Shaping a nanobody against the UPF0342 protein PEPE_0673

A phenylalanine stands out on the helical face of PEPE_0673, a UPF0342 protein from Lactobacillaceae. Its ring belongs to a site that mixes hydrophobic side chains with glutamines and charged residues.

The target sequence: MAVNIYDTANQMEQEIRQTSEYKSLQEAFAEVRKDEHASALYSKFQDVQSNLQQKQMNGEELTEEEIKNVHEIADQIEKVDLIKDLMDKERNMNQLFSDVSQIIVKPIQELYKN

The starting nanobody: QVQLQESGGGLVQAGGSLRLSCAVSGSTSSIYSLGWYRQAPGKQREFVASINVIGLKEYRDSVKGRFTISRDNAKNTVYLQMNSLKPEDTAVYYCNAQVSSVYTSVLAQNYWGQGTQVTVSS

None of these nanobodies has been made or tested, so every structure and binding effect is a prediction. Residues are numbered sequentially along each chain, without an antibody numbering scheme.

At the start, the binder's second binding loop, CDR2, rests Ile54 and Leu56 against that phenylalanine, target Phe45. Its third loop, CDR3, hydrogen-bonds to target Asn94, largely through the loop's backbone. Each step mutates the parent sequence, meaning the best design so far, and is judged against it.

Step 1. Is the nanobody predicted to bind worse than the parent sequence after S29F/Y32N/V53H/I54V?

Result: Yes, it is predicted to bind worse. Binder residues 32, 52, 53 and 54 all lose their hold on target Gln49, and the shorter Val54 leaves target Phe45 for Leu52 and Leu62. New backbone hydrogen bonds to target Gln56 and His71 apparently fail to compensate, though no single mutation can be blamed.

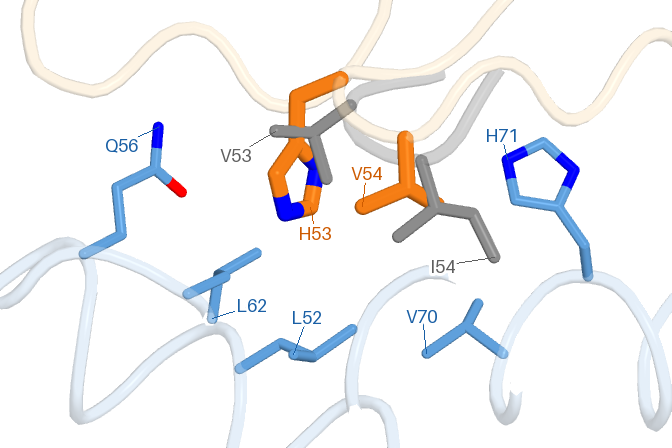
I54V and V53H near target Leu52, Gln56, Leu62 and His71, with the old binder laid onto the new pose, old side chains gray, new ones orange and target residues blue. These views use one predicted model apiece and draw its polar contacts as dashes; the description keeps to bonds found in a majority of the models.

Step 2. Is predicted binding preserved, improved or reduced following V53N/L107F?

Result: Improved, and this becomes the parent sequence. Binder Asn53 hydrogen-bonds to target Gln49, where valine only rested, while binder Tyr32 and Asn52 give up their bonds to it. In CDR3, Phe107 replaces leucine against target Phe97. Either the amide pairing or the aromatic pairing could account for the gain.

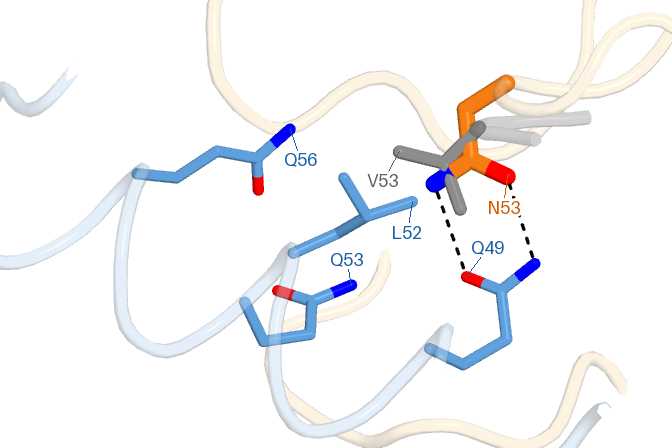
V53N beside target Gln49, Leu52, Gln53 and Gln56.

Step 3. Would I54Y/S101Q make a stronger or a weaker candidate?

Result: Far weaker, by the prediction. Binder Tyr54 keeps target Phe45 and Val70 but trades Ala74 for Gln49 and Leu52, and binder Asn53 moves its hydrogen bond from target Gln49 to Gln56. Binder Gln101 makes no lasting contact. The large ring may displace its neighbour, although the mutations are not separated.

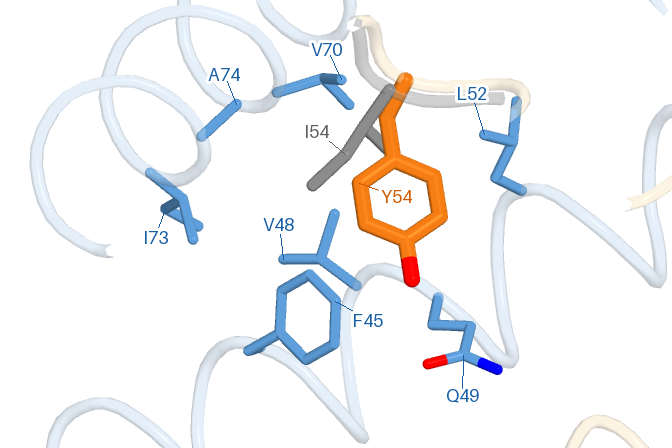
I54Y among target Phe45, Gln49, Leu52, Val70 and Ala74.

Step 4. What should we expect N52V/I54T to do to binding, if anything?

Result: Probably weaken it, the prediction says. Binder Val52, like the asparagine before it, only grazes target Phe45 and Gln49. Binder Thr54 gains target Gln49 but loses Ala74. A smaller, more polar side chain plausibly suits this hydrophobic patch less well than isoleucine, though the valine may contribute.

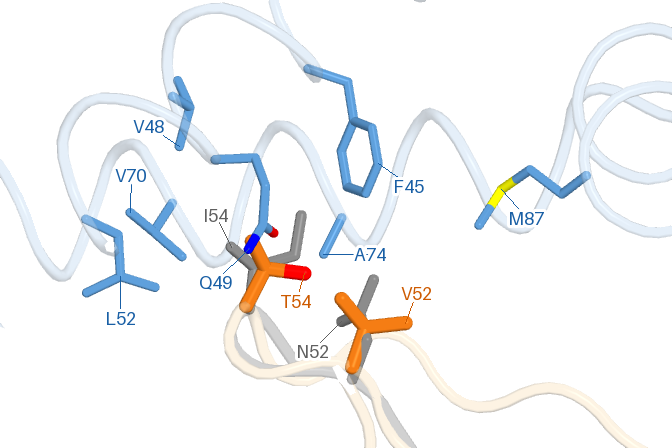
I54T and N52V with target Phe45, Gln49, Val70 and Ala74.

Step 5. Is the L56W/Y103Q variant a stronger binder?

Result: No, it is predicted to be much weaker. Binder Trp56 reaches target Phe45 and Ala74 but leaves Glu78, and binder Ile54 loses Ala74. Binder Gln103 keeps the tyrosine's partners, target Gln49 and Ser50. Crowding by tryptophan or loss of the tyrosine ring may outweigh a new salt bridge between binder Glu58 and target Arg91.

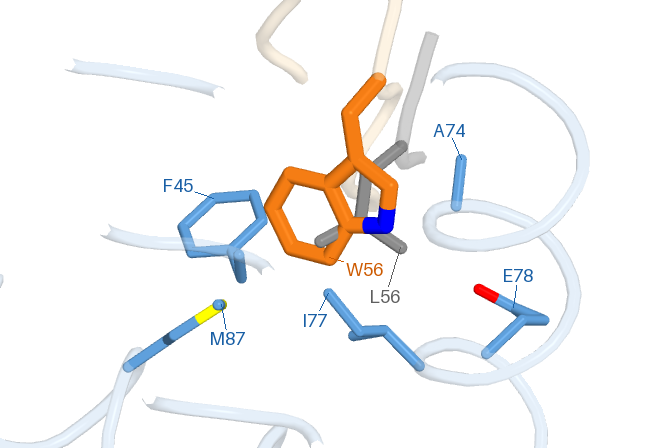
L56W with target Phe45, Ala74, Ile77, Glu78 and Met87.

Step 6. Does N52L leave the nanobody a worse binder than the parent sequence?

Result: No, its computed binding is about the same. Binder Leu52 settles against target Phe45, which asparagine only brushed. The hydrophobic match looks sensible but brings no clear benefit alone, and the parent sequence stays.

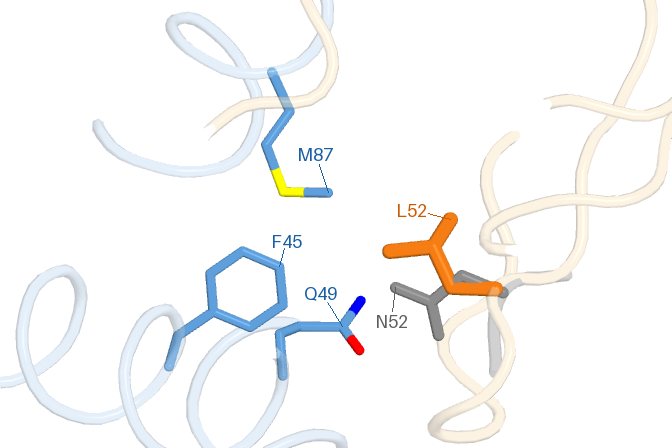
N52L near target Phe45, Gln49 and Met87.

Step 7. Does N52L/E58M/V99L/V102G preserve, improve or reduce binding?

Result: Predicted binding improves, and all four mutations carry forward. Binder Leu52 again meets target Phe45, now joined by binder Tyr32. Binder Glu58 sat near the likewise negative target Asp88, whereas neutral Met58 lies against target Lys84. In CDR3, Leu99 has no stable contact and Gly102 only skims the target. Relief of charge repulsion is an attractive explanation, but that change is not isolated.

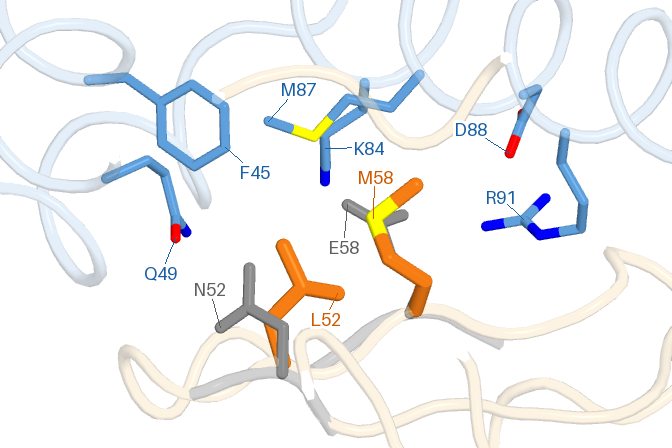
E58M and N52L with target Phe45, Lys84, Met87 and Asp88.

Step 8. Would A108G give a stronger or a weaker candidate?

Result: Stronger, it seems from the prediction, and it joins the parent sequence. Binder residue 108 keeps its backbone hydrogen bond to target Asn94. Binder Gln98 loses its bond there, but binder Tyr37, Asn110 and Trp112 all pick up target Gln95. Glycine may permit a backbone shape that seats this side of the nanobody better.

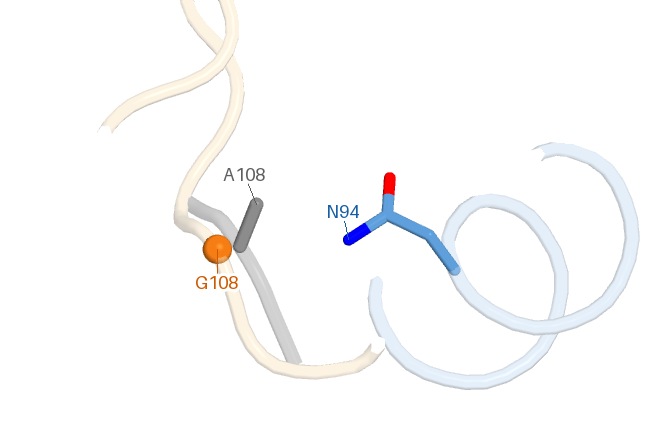
A108G beside target Asn94.

Step 9. What effect, if any, is expected from Y32F/N53Y?

Result: Binding is expected to weaken. Binder Phe32 keeps the tyrosine's contacts with target Phe45 and Gln49. Binder Tyr53 hydrogen-bonds to the backbone of target Gln49 and leans on target Leu52. Since the contacts change at position 53, losing the compact amide is the likelier cause, though unproven.

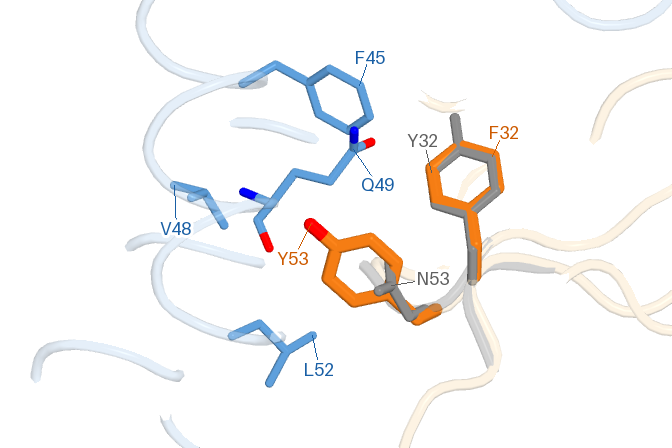
N53Y and Y32F with target Phe45, Val48, Gln49 and Leu52.

Step 10. Does Y32R make a stronger binder?

Result: No, the modelled binding is weaker. Binder Arg32 still touches target Gln49 but loses Phe45, and binder Asn110 drops its hydrogen bond to target Gln95. An aromatic ring probably partners the target's phenylalanine better than a flexible, charged chain does.

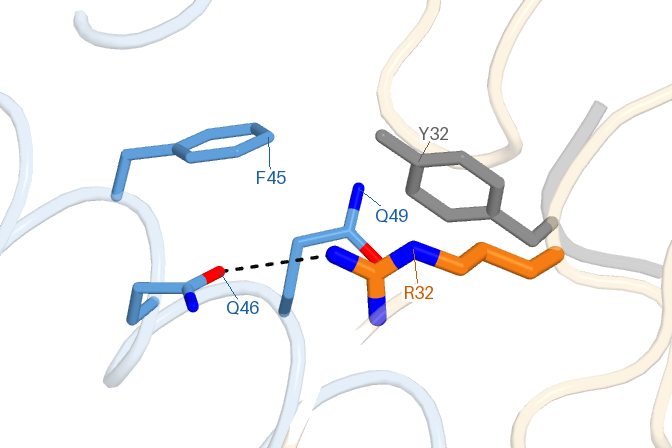
Y32R next to target Phe45, Gln46 and Gln49.

Step 11. Is binding worse after S33A/L52F/M58E/G102T than with the parent sequence?

Result: Yes, it is predicted to be far worse. Binder Glu58 returns a negative charge to the vicinity of target Asp88, and binder Thr102 lacks the backbone hydrogen bond that glycine makes to target Gln53 in the current parent. Binder Phe52 spans target Phe45 and Met87, but binder Tyr32 loses Phe45. Binder Ala33 has no regular partner. Several of these changes could share the blame.

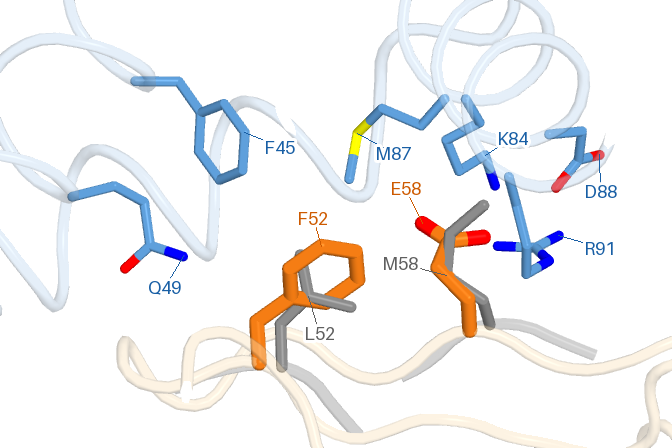
M58E and L52F with target Phe45, Lys84, Met87 and Asp88.

Step 12. Is binding preserved, improved or reduced by L56F?

Result: Reduced, as modelled. Binder Phe56 retains target Ile77, Glu78 and Met87 and adds Ala74 and Lys84, so the contacts alone do not explain the loss. Given the earlier tryptophan variant, this patch may fit a branched leucine more comfortably than a rigid ring.

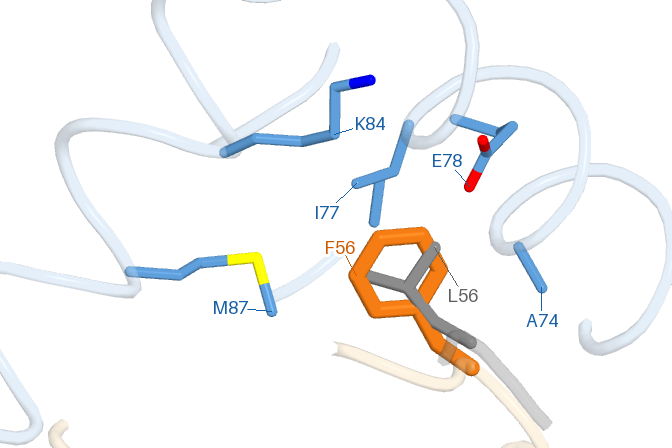
L56F among target Ala74, Ile77, Glu78, Lys84 and Met87.

Step 13. Would V106I be a stronger or a weaker candidate?

Result: Neither; it is predicted to be equivalent, and valine stays. Binder Ile106 lies against the same target residues, Glu90 and Met93, and keeps the backbone hydrogen bond to target Asn94. The extra carbon seems to be tolerated without finding anything new.

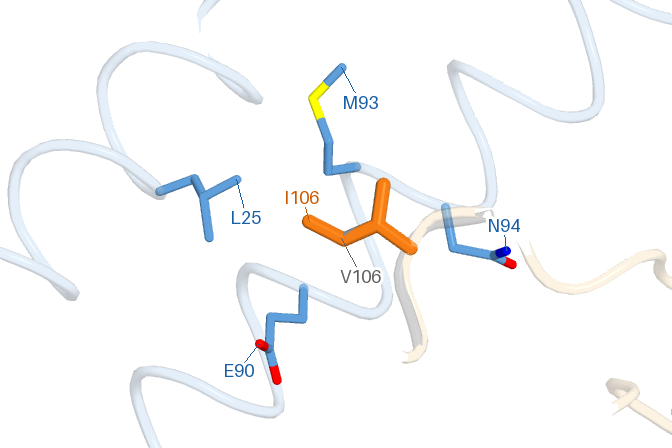
V106I with target Leu25, Glu90, Met93 and Asn94.

Step 14. What would N53L be expected to do to binding strength?

Result: The expectation is that it weakens it. Binder Leu53 rests on target Gln49 and Leu52, but its side chain cannot make asparagine's hydrogen bond to Gln49. Because this is a lone swap between similarly shaped residues, it suggests that polarity matters here.

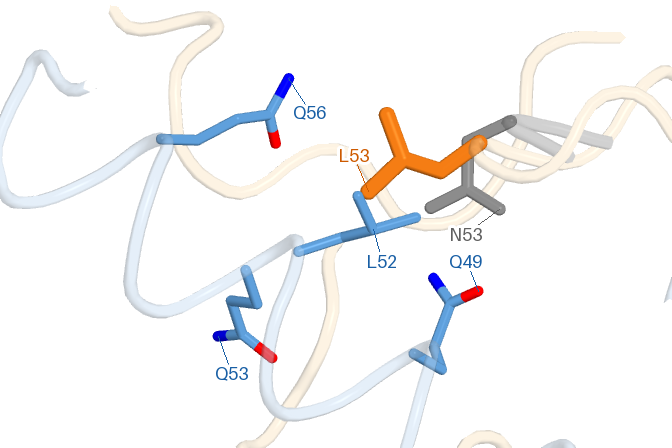
N53L beside target Gln49, Leu52, Gln53 and Gln56.

Step 15. Is the Y103F variant a stronger binder?

Result: No, it is computed to bind about as well, and tyrosine stays. Binder Tyr103 sits against target Gln46, while Phe103 only brushes that residue and target Ser50. The hydroxyl and the closer contact appear to add little.

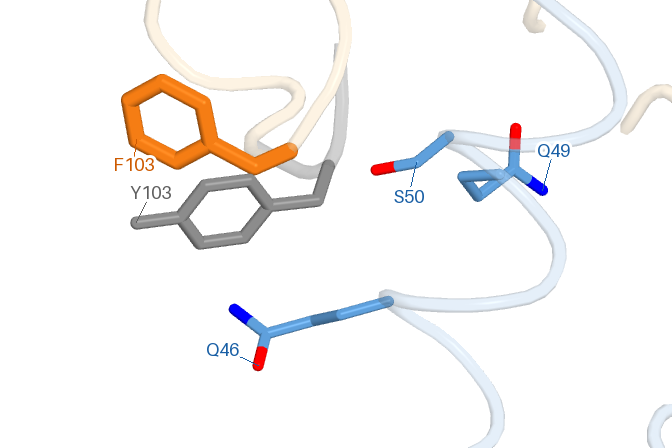
Y103F near target Gln46, Gln49 and Ser50.

Step 16. Does L52F/G102T/F107L/G108A bind worse than the parent sequence?

Result: Yes, much worse in the prediction. Binder Phe52 again adds target Met87 as binder Tyr32 leaves target Phe45, and binder Thr102 loses the bond to target Gln53. Binder Leu107 and Ala108 keep their partners, target Phe97 and Asn94, but binder Tyr37 no longer lies against target Gln95. Reversing the helpful A108G probably accounts for part of the drop.

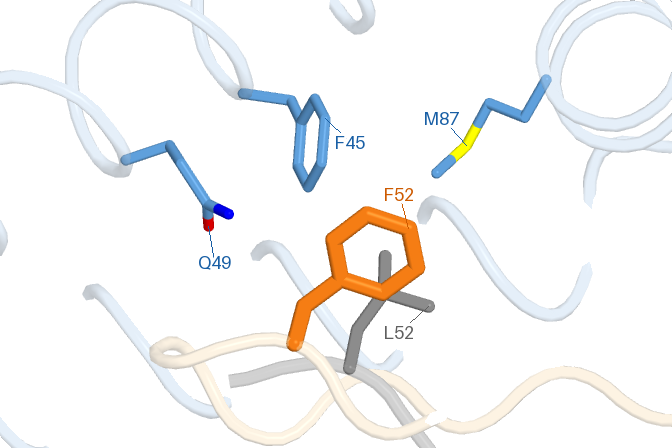
L52F with target Phe45, Gln49 and Met87.

Step 17. Following G102R/Y103G, is binding preserved, improved or reduced?

Result: Predicted binding is sharply reduced. Neither new residue holds on to the target, so the contacts with target Gln53 and Gln46 disappear. Further along, binder Ser105 loses its backbone bond to target Asn94, and binder Val106 comes away from target Glu90 and Met93. Moving the glycine and removing the ring may reshape this stretch of CDR3.

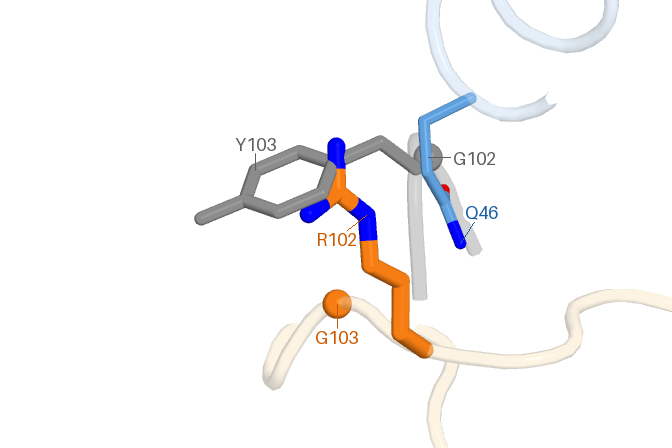
G102R and Y103G near target Gln46, with the old binder laid onto the new pose.

Step 18. Would K57G/G108N make a stronger or a weaker candidate?

Result: Neither; the two designs look equivalent as modelled, and the parent sequence stays. Binder residue 57 only grazes target Glu78 either way, and binder Asn108 keeps the backbone bond to target Asn94. Binder Gln98 regains its bond there, while binder Tyr103 and Trp112 lose target Gln46 and Gln95, respectively. Asparagine, like glycine, adopts backbone shapes that alanine disfavors, so conformation may matter more than size at position 108.

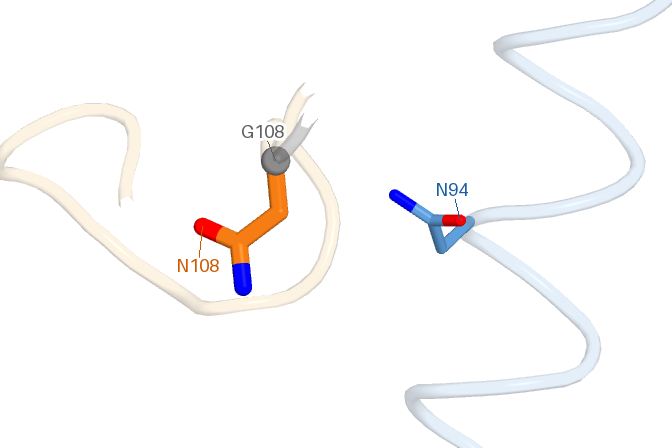
G108N beside target Asn94.

The best design overall comes from step 8. It carries N52L/V53N/E58M/V99L/V102G/L107F/A108G and is predicted to bind far better than the start, with a confidently modelled interface.

Its sequence: QVQLQESGGGLVQAGGSLRLSCAVSGSTSSIYSLGWYRQAPGKQREFVASILNIGLKMYRDSVKGRFTISRDNAKNTVYLQMNSLKPEDTAVYYCNAQLSSGYTSVFGQNYWGQGTQVTVSS

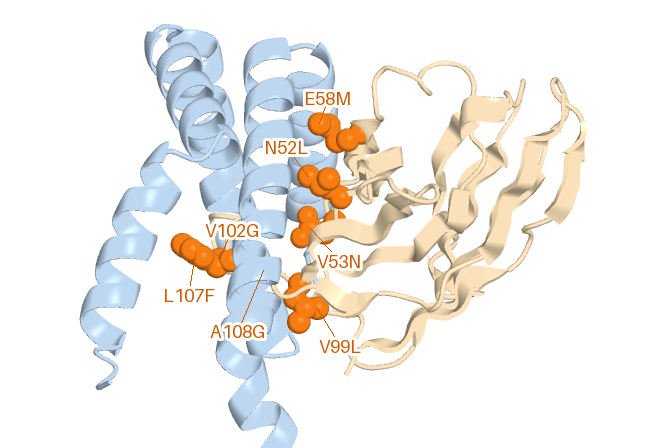
The whole final complex, with the target pale blue, the binder pale orange and side chains that differ from the start as orange spheres.

Around target Phe45 and the nearby hydrophobic surface, the predictions favor an aromatic ring at binder position 32 and medium-sized aliphatic side chains in CDR2: isoleucine at 54 and leucine at 56, with leucine acceptable at 52. They favor asparagine at binder position 53 to hydrogen-bond with target Gln49. A neutral residue at binder position 58, near target Lys84 and Asp88, also looks preferable, though that evidence comes from combined mutations.

In CDR3, the favored designs offer backbone hydrogen bonds to target Asn94 and Gln53. They have glycine at binder position 102, tyrosine or phenylalanine at 103, valine or isoleucine at 106, phenylalanine at 107 against target Phe97, and glycine or perhaps asparagine at 108.

The predictions argue against arginine at binder position 32, leucine at 53, a ring at 56 and alanine at 108. More tentatively, they disfavor rings at 52 and 54, an acid at 58, and larger residues at 102. On this target, a side chain that touches more residues is often no better, and matching the shape and polarity of each patch seems to count for more.